Q: The target is the Bacteroidota UPF0102 protein DBY00_08450, or possibly one domain of it: MTIDEKKIISPSYALGIEGEDMAADYLSSSGYVILERRFRIHSIEIDIIASKGKELVFVEVKTRSSDFFASPESAVNVKKQKRMILAADYYVRERGIDAEIRFDIVSVVRNRDTEHISHIKNAFPPFV

The starting design is an 82-residue minibinder: YSEEKIKRVEELMKYLGVDEELIEKVIKLLKEGKIMLAQLKWLRRYLRSKEYKDKEKAKELLELIGELIKEAMEKAKAEKKQ

A model of the two together, with the target as the first chain:
């Protein structure tokens, strides 16, 4: 099965890696510079860290087969939000970055008939 | 952080009409000494994105948050040199 620029039905859809690739491509085409992919610290992983202008953006990628979830914030539960905040704090402290910080969600909905990417900017405050 | 500085941050956030739930979370973390650099940087961005009518009070709040960020960055640098 061969992938092209629109829809795919492939074994890699189950892995979630293709969703991250699509999110990274979407962000790049939107003017973001991808700084990190699958950044790991301790047992925490940030899917994408990107920059645009003076903003540093920590991105969670959610790949789904439908878009009936209630809200973008509920797609990242409180426990996961807390872990993302800790990893982001470590990243900025270790790098001594003087940047504004944002937490985003990139939702990738794909199934055999649909491929849709939505970018939810500033999806949650780091106060949970 | 000093209790006087924390009290002033709370007063300014309330005066400017910042969401009460956000105020409670910020102040609790400041009082406990557990607020993170990432949280302070996010808060500064959030406050800068708002267009408050009382620009003098908003400027004072942003200056106080900037002081907290500077202190947190200096502490982080000291920890890396141990």
């Amino acid at each position: 099965m061969t992938i092209d620029e629109k829809k795919i039905i492939s074994p890699s859809y189950a892995l979630g890696i293709e969703g991250e690739d699509m999110a990274a491509d979407y962000l790049s085409s939107s003017g973001y510079v991808i700084l990190e992919r699958r950044f790991r610290i301790h047992s925490i992983e940030i899917d994408i860290i990107a920059s645009k202008g003076k903003e540093l953006v920590f991105v969670e990628v959610k790949t789904r087969s439908s878009d009936f979830f209630a809200s973008p914030e509920s797609a990242v539960n409180v426990k996961k939000q807390k872990r993302m905040i800790l990893a982001a704090d470590y990243y900025v402290r270790e790098r001594g970055i003087d940047a504004e910080i944002r937490f985003d969600i990139v939702s990738v909905v794909r199934n055999r008939d649909t491929e849709h990417i939505s970018h939810i900017k500033n999806a949650f405050p780091p106060f949970v | 952080y000093s209790e006087e500085k924390i009290k002033r941050v709370e007063e300014l956030m309330k005066y400017l009409g910042v969401d009460e739930e956000l105020i409670e979370k910020v102040i609790k973390l400041l009082k406990e000494g557990k607020i993170m650099l990432a949280q302070l940087k996010w808060l500064r961005r959030y406050l800068r994105s708002k267009e408050y009518k009382d620009k003098e009070k908003a400027k004072e709040l942003l200056e106080l948050i900037g002081e907290l960020i500077k202190e947190a960055m200096e502490k982080a640098k000291a920890e890396k040199k141990q």

How does it sit?

A: Every structure and effect described here is computed from a prediction of the interface, not measured. The binder's third helix runs across the target, with Leu37 and Ala38 hydrogen bonding through their backbone to target Asp89. Binder Trp42 lies against the target's Pro125 to Phe127, while Lys41, Arg44, Arg45 and Arg48 face the acidic target residues Glu55, Asp98 and Glu100. The binder's second helix gathers around target Phe127, and its fourth reaches target Arg93 and Glu94. This design is the first template, and any variant predicted to bind better replaces it.

Q: In the first trial, would a binder with Met36 to Lys and Gln39 to Leu outcompete the template?

A: No, it is predicted to lose by a wide margin, and it finds no reliable placement on the target. Met36, in a loop, rests against target Ile85 and Asp89, while Gln39 hydrogen bonds to the backbone of target Pro126. Lysine brings charge beside a hydrophobic residue and leucine cannot make that bond, so either could be responsible.

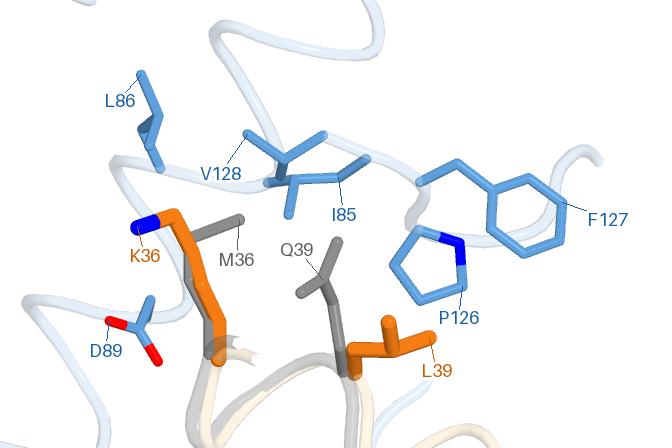
Met36 to Lys and Gln39 to Leu near target Ile85, Asp89, Pro126 and Phe127, with old side chains gray, new ones orange and target residues blue. Each close-up shows one of several predicted models, with close polar atoms joined by dashes; a bond that most other predictions lack is treated as absent in the text.

Q: Tell me whether Ala76 to Leu affects binding.

A: It doesn't appear to in the prediction. Both side chains lean on target Arg93 from the fourth helix, and binder Lys80 gains a hydrogen bond to that arginine's backbone. There seems to be room for bulk here, but no reward.

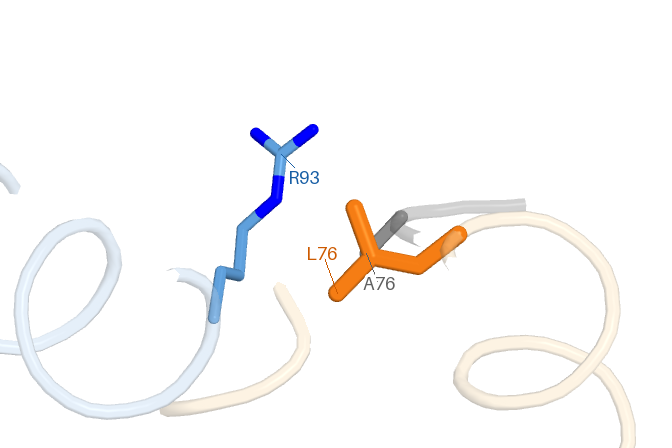
Ala76 to Leu beside target Arg93.

Q: Compared with the template, does Leu37 to Asn with Arg45 to Ile improve binding?

A: No, predicted binding declines. Leu37 covers target Val92 and Arg93, whereas the polar asparagine only grazes the target, and the backbone bonds from binder positions 37 and 38 to Asp89 disappear. Isoleucine at 45 touches target Glu100 and Ile101 but gives up the salt bridge to Glu55. The cost cannot be divided between the two substitutions.

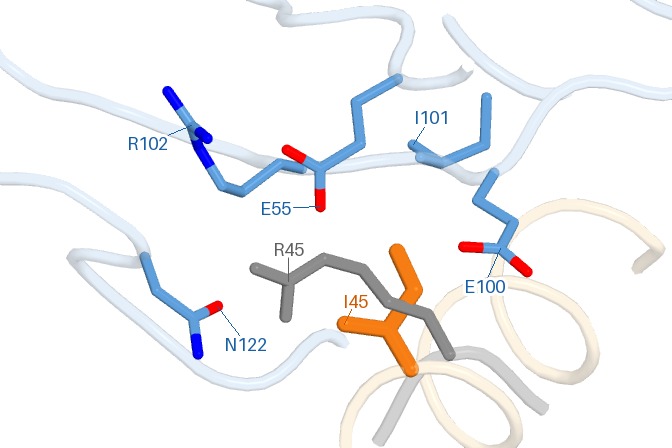
Arg45 to Ile near target Glu55, Glu100, Ile101 and Arg102.

Q: Does Arg44 to Lys weaken or strengthen the association?

A: It is predicted to strengthen it, and this variant becomes the template. Arg44 forms a salt bridge with target Asp98, while the lysine merely brushes target Glu100. Nearby, binder Lys41 trades its own bridge to Asp98 for a hydrogen bond to the backbone of target Ala99. That rearrangement may help, though the contacts don't clearly explain the gain.

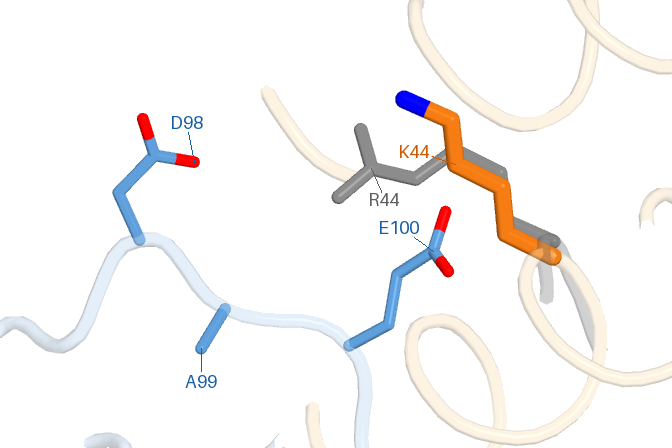
Arg44 to Lys near target Asp98, Ala99 and Glu100.

Q: Would the Arg45 to Tyr variant outcompete the new template?

A: Yes, the prediction says it would, so Tyr45 joins Lys44 in the template. Arginine here pairs with target Glu55 but also sits close to the like charge of target Arg102. Tyrosine keeps contact with both and with Glu100, and reaches target Asn122 too. A broad, neutral ring probably covers this mixed-charge surface without the repulsion.

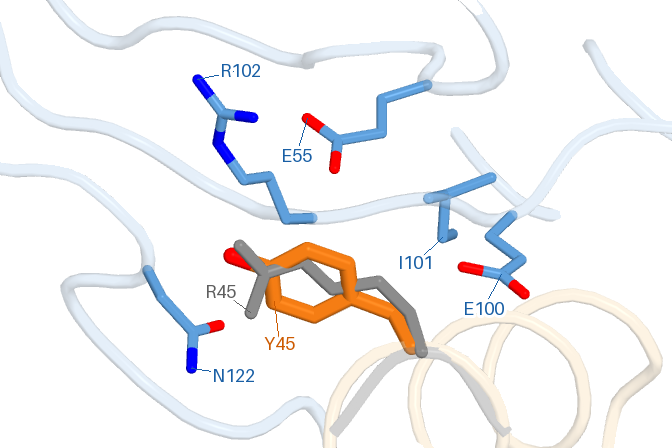
Arg45 to Tyr among target Glu55, Glu100, Arg102 and Asn122.

Q: Tell me whether Met73 to Glu changes how the binder binds.

A: Predicted binding stays about the same. From the fourth helix, methionine only skims target Gly96 and Ile97, and glutamate skims Ile97 alone. Neither seems engaged enough to matter.

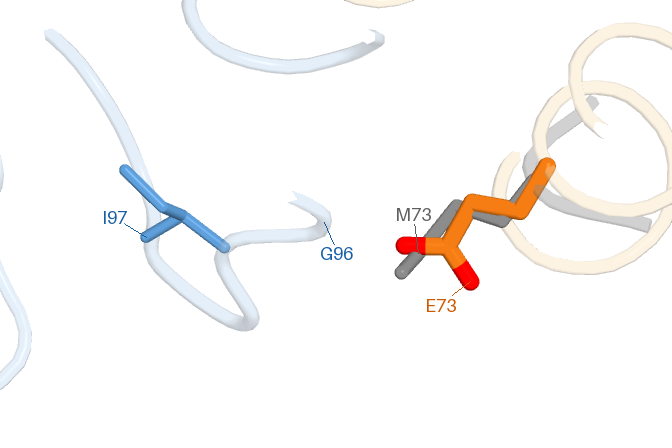
Met73 to Glu near target Gly96 and Ile97.

Q: Is binding improved by Trp42 to Leu together with Lys80 to Glu?

A: No, it is predicted to fall steeply. Trp42 spans target Ile101, Arg102 and Pro125 to Phe127, and hydrogen bonds to Asn122. Leucine picks up target Phe103 but loses Pro125, Phe127 and that bond. At binder position 80, a hydrogen bond to the backbone of target Glu94 gives way to two negative charges close together. Both look unfavorable, but this trial cannot separate them.

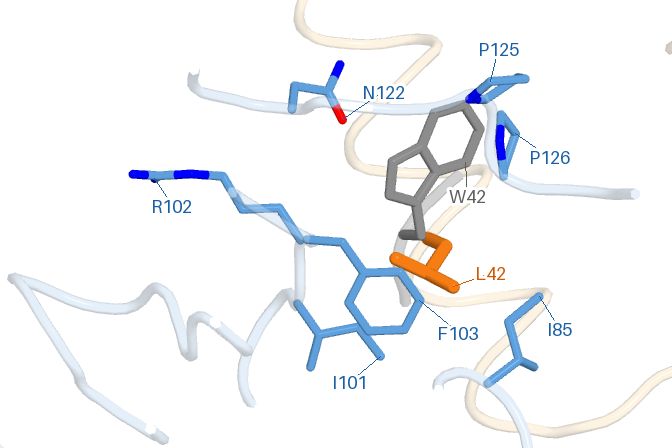
Trp42 to Leu among target Ile101, Arg102, Phe103, Asn122, Pro125 and Pro126.

Q: Does Ile35 to Phe strengthen or weaken the association?

A: It weakens it in the prediction. The loop residue Ile35 hardly reaches target Phe127. Phenylalanine makes fuller contact, but binder Val26 loses its own, so the larger ring may be crowding an already occupied site.

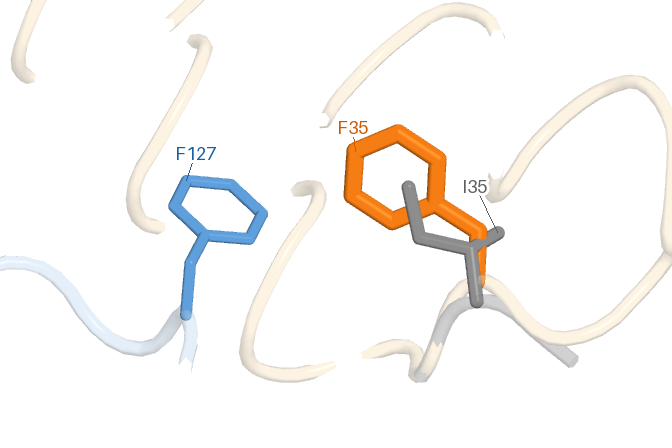
Ile35 to Phe beside target Phe127.

Q: Would Arg48 to Lys outcompete the template?

A: Plausibly not; they are predicted to be evenly matched. Either residue lies against target Glu100 and forms a salt bridge with it, although binder Tyr45 loses touch with that glutamate in the variant. Either positive side chain seems to serve.

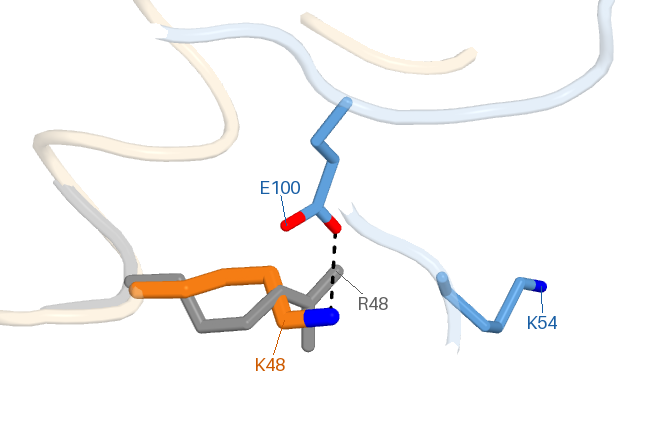
Arg48 to Lys near target Lys54 and Glu100.

Q: Tell me whether Met36 to Leu has an effect on binding.

A: None to speak of is predicted. Leucine stays against target Asp89 and lets go of Ile85. Methionine itself therefore seems dispensable, at least when another hydrophobic residue takes its place.

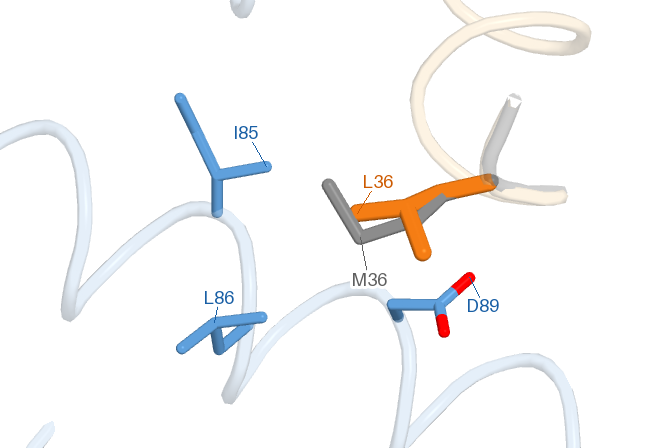
Met36 to Leu near target Ile85, Leu86 and Asp89.

Q: Does the Met73 to Ala version bind better than the template?

A: No, computed binding is on a par. Alanine drops the faint contacts with target Gly96 and Ile97 and makes no lasting new ones. As with glutamate, this suggests that the methionine contributes little.

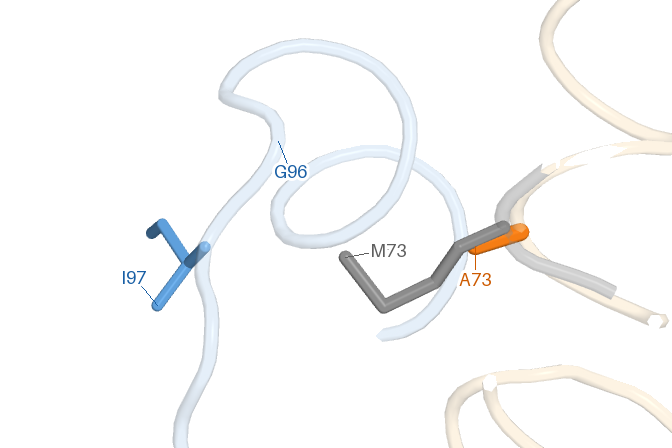
Met73 to Ala near target Gly96 and Ile97.

Q: Does Leu29 to Asp weaken or strengthen the association?

A: It is expected to do neither. Leu29 presses on target Phe127 from the second helix, and aspartate scarcely reaches it. A charge is a poor partner for that ring, but binder Ile35 closes in on it and Met73 meets target Gly96, which may compensate.

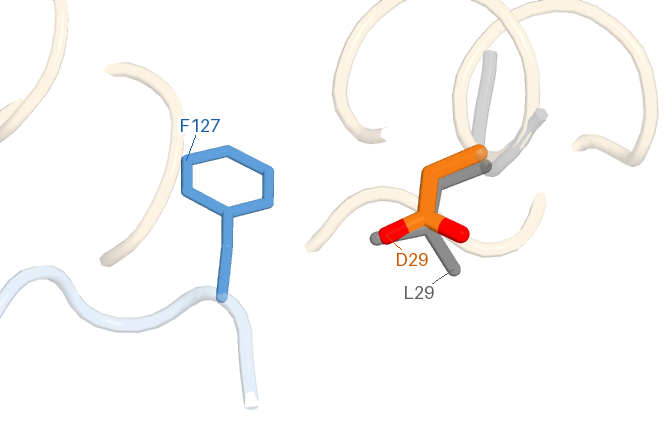
Leu29 to Asp beside target Phe127.

Q: Would Trp42 to Leu on its own outcompete the template?

A: No, it is predicted to lose heavily. Leucine again forfeits the hydrogen bond to target Asn122 and the contacts with Pro125 and Phe127. Binder Lys25 and Gln39 also lose their bonds to the backbone of target Phe127 and Pro126, so the large indole ring probably holds this whole region in register. This substitution is enough to account for the earlier paired loss, leaving the effect of Glu80 unknown.

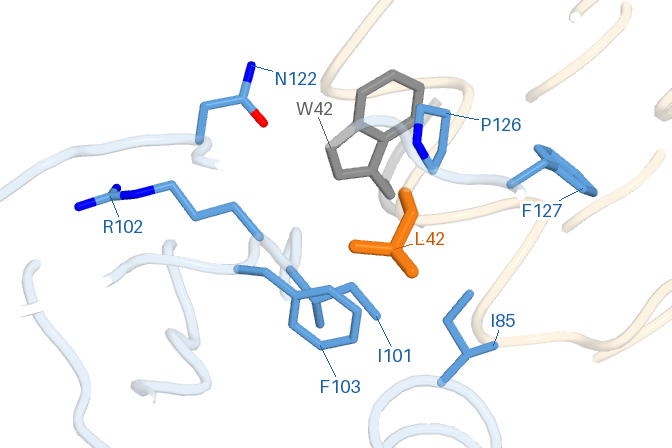
Trp42 to Leu near target Ile101, Phe103, Asn122, Pro126 and Phe127.

Q: Tell me whether Leu22 to Met with Lys41 to Arg affects binding.

A: It seems to: predicted binding weakens. Position 22 loses its hold on target Phe127. Arginine keeps the lysine's contacts with target Val92 and Ile101 and its bonds to the backbone of Ile97 and Ala99, adding a salt bridge to Asp98. Meanwhile, binder Glu79 and Lys80 lose their links to target Arg93 and Glu94. Either substitution could be the cause.

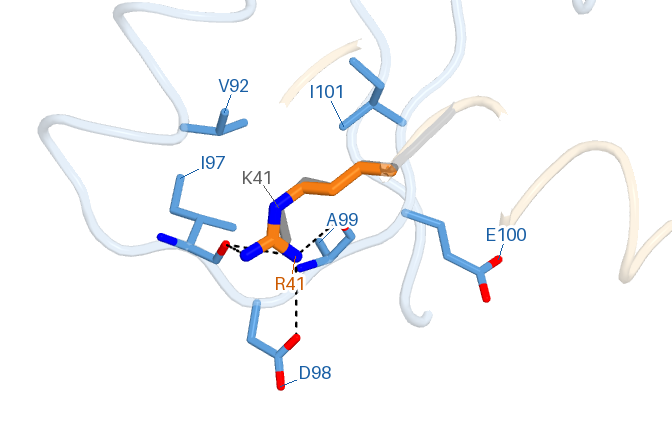
Lys41 to Arg among target Val92, Ile97, Asp98, Ala99 and Ile101.

Q: Set against the template, does Val26 to Ala improve binding?

A: No, the two are level in the prediction. Alanine still touches target Phe127, and binder Ile35 moves into closer contact with the ring, perhaps making up for the smaller side chain.

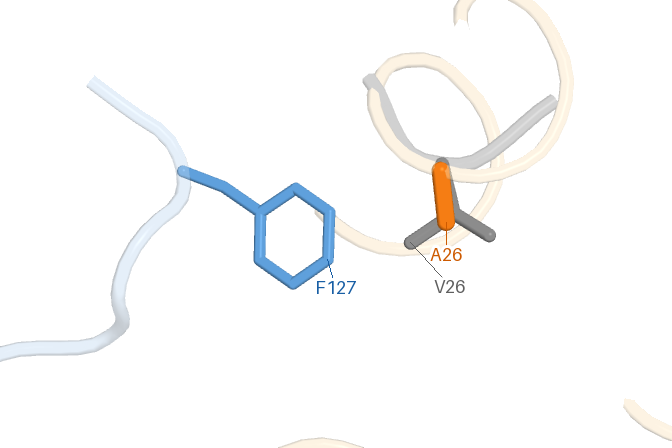
Val26 to Ala beside target Phe127.

Q: Do Lys5 to Asp and Lys80 to Arg together weaken or strengthen the association?

A: They are predicted to strengthen it, and both enter the template. Position 5, in the first helix, has no lasting target contact with either residue. Lys80 hydrogen bonds to the backbone of target Glu94, whereas arginine bonds to the backbone of Arg93 and lies along Glu94. Its broader charged group may suit this end of the target's helix, but neither substitution is tested alone.

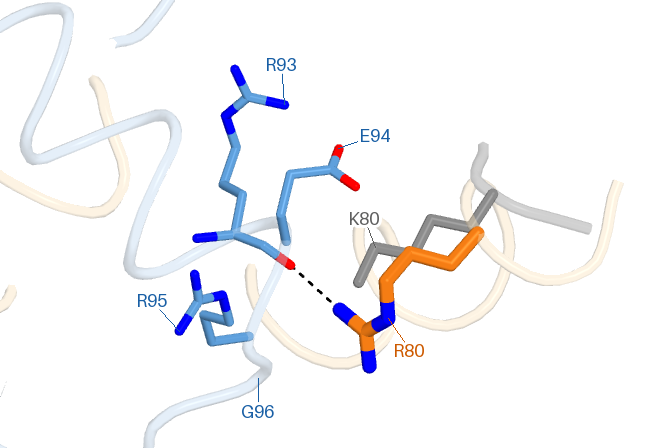
Lys80 to Arg near target Arg93 and Glu94.

Q: Would Met73 to Arg outcompete that template?

A: No, it is predicted to lose. In this template, Met73 rests against target Asp98. Arginine keeps that contact, adds a salt bridge there and hydrogen bonds to the backbone of target Ile97. These contacts look favorable and don't explain the decline.

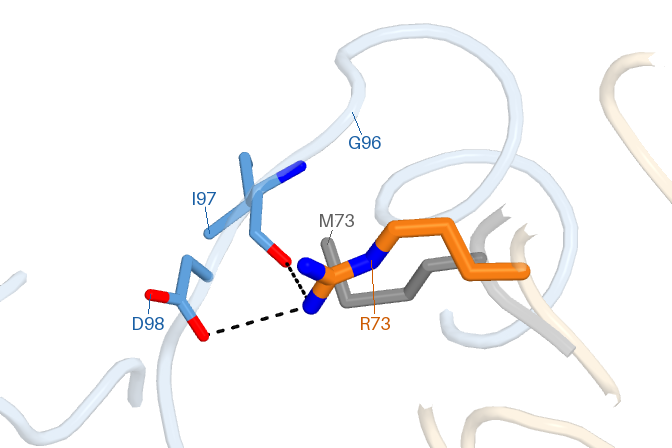
Met73 to Arg near target Gly96, Ile97 and Asp98.

Q: Which design is best overall?

A: The one carrying Lys5 to Asp, Arg44 to Lys, Arg45 to Tyr and Lys80 to Arg. It is predicted to bind far better than the start, with a confidently modelled interface. Its sequence is: YSEEDIKRVEELMKYLGVDEELIEKVIKLLKEGKIMLAQLKWLKYYLRSKEYKDKEKAKELLELIGELIKEAMEKAKAERKQ

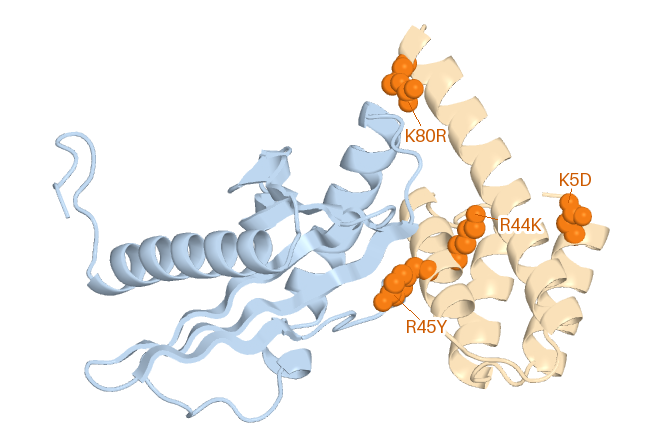
The final complex, with the target pale blue, the binder pale orange and the side chains that differ from the start as orange spheres.

Q: What does this target want from a binder?

A: The predictions favor an interface built on the binder's third helix. Trp42 has the clearest support, with a large ring that spans the target's prolines and bonds to Asn122. Tyrosine is preferred to arginine at 45, beside target Arg102, and lysine to arginine at 44, while either positive residue at 48 pairs with target Glu100. Leu37, Ala38, Gln39 and Lys41 supply hydrogen bonds involving the backbone and are best retained, though none is tested alone.

Around that core, the predictions favor keeping a hydrophobic residue at binder position 36, Leu22 against target Phe127 and, tentatively, arginine at 80. Positions 26, 29 and 76 tolerate the changes tried. They disfavor shrinking Trp42 to leucine, enlarging Ile35 to phenylalanine and placing arginine at 73. Salt bridges to target Asp98 are not worth chasing: both variants that add one are predicted to bind worse, and the one that gives them up at 41 and 44 is predicted to bind better.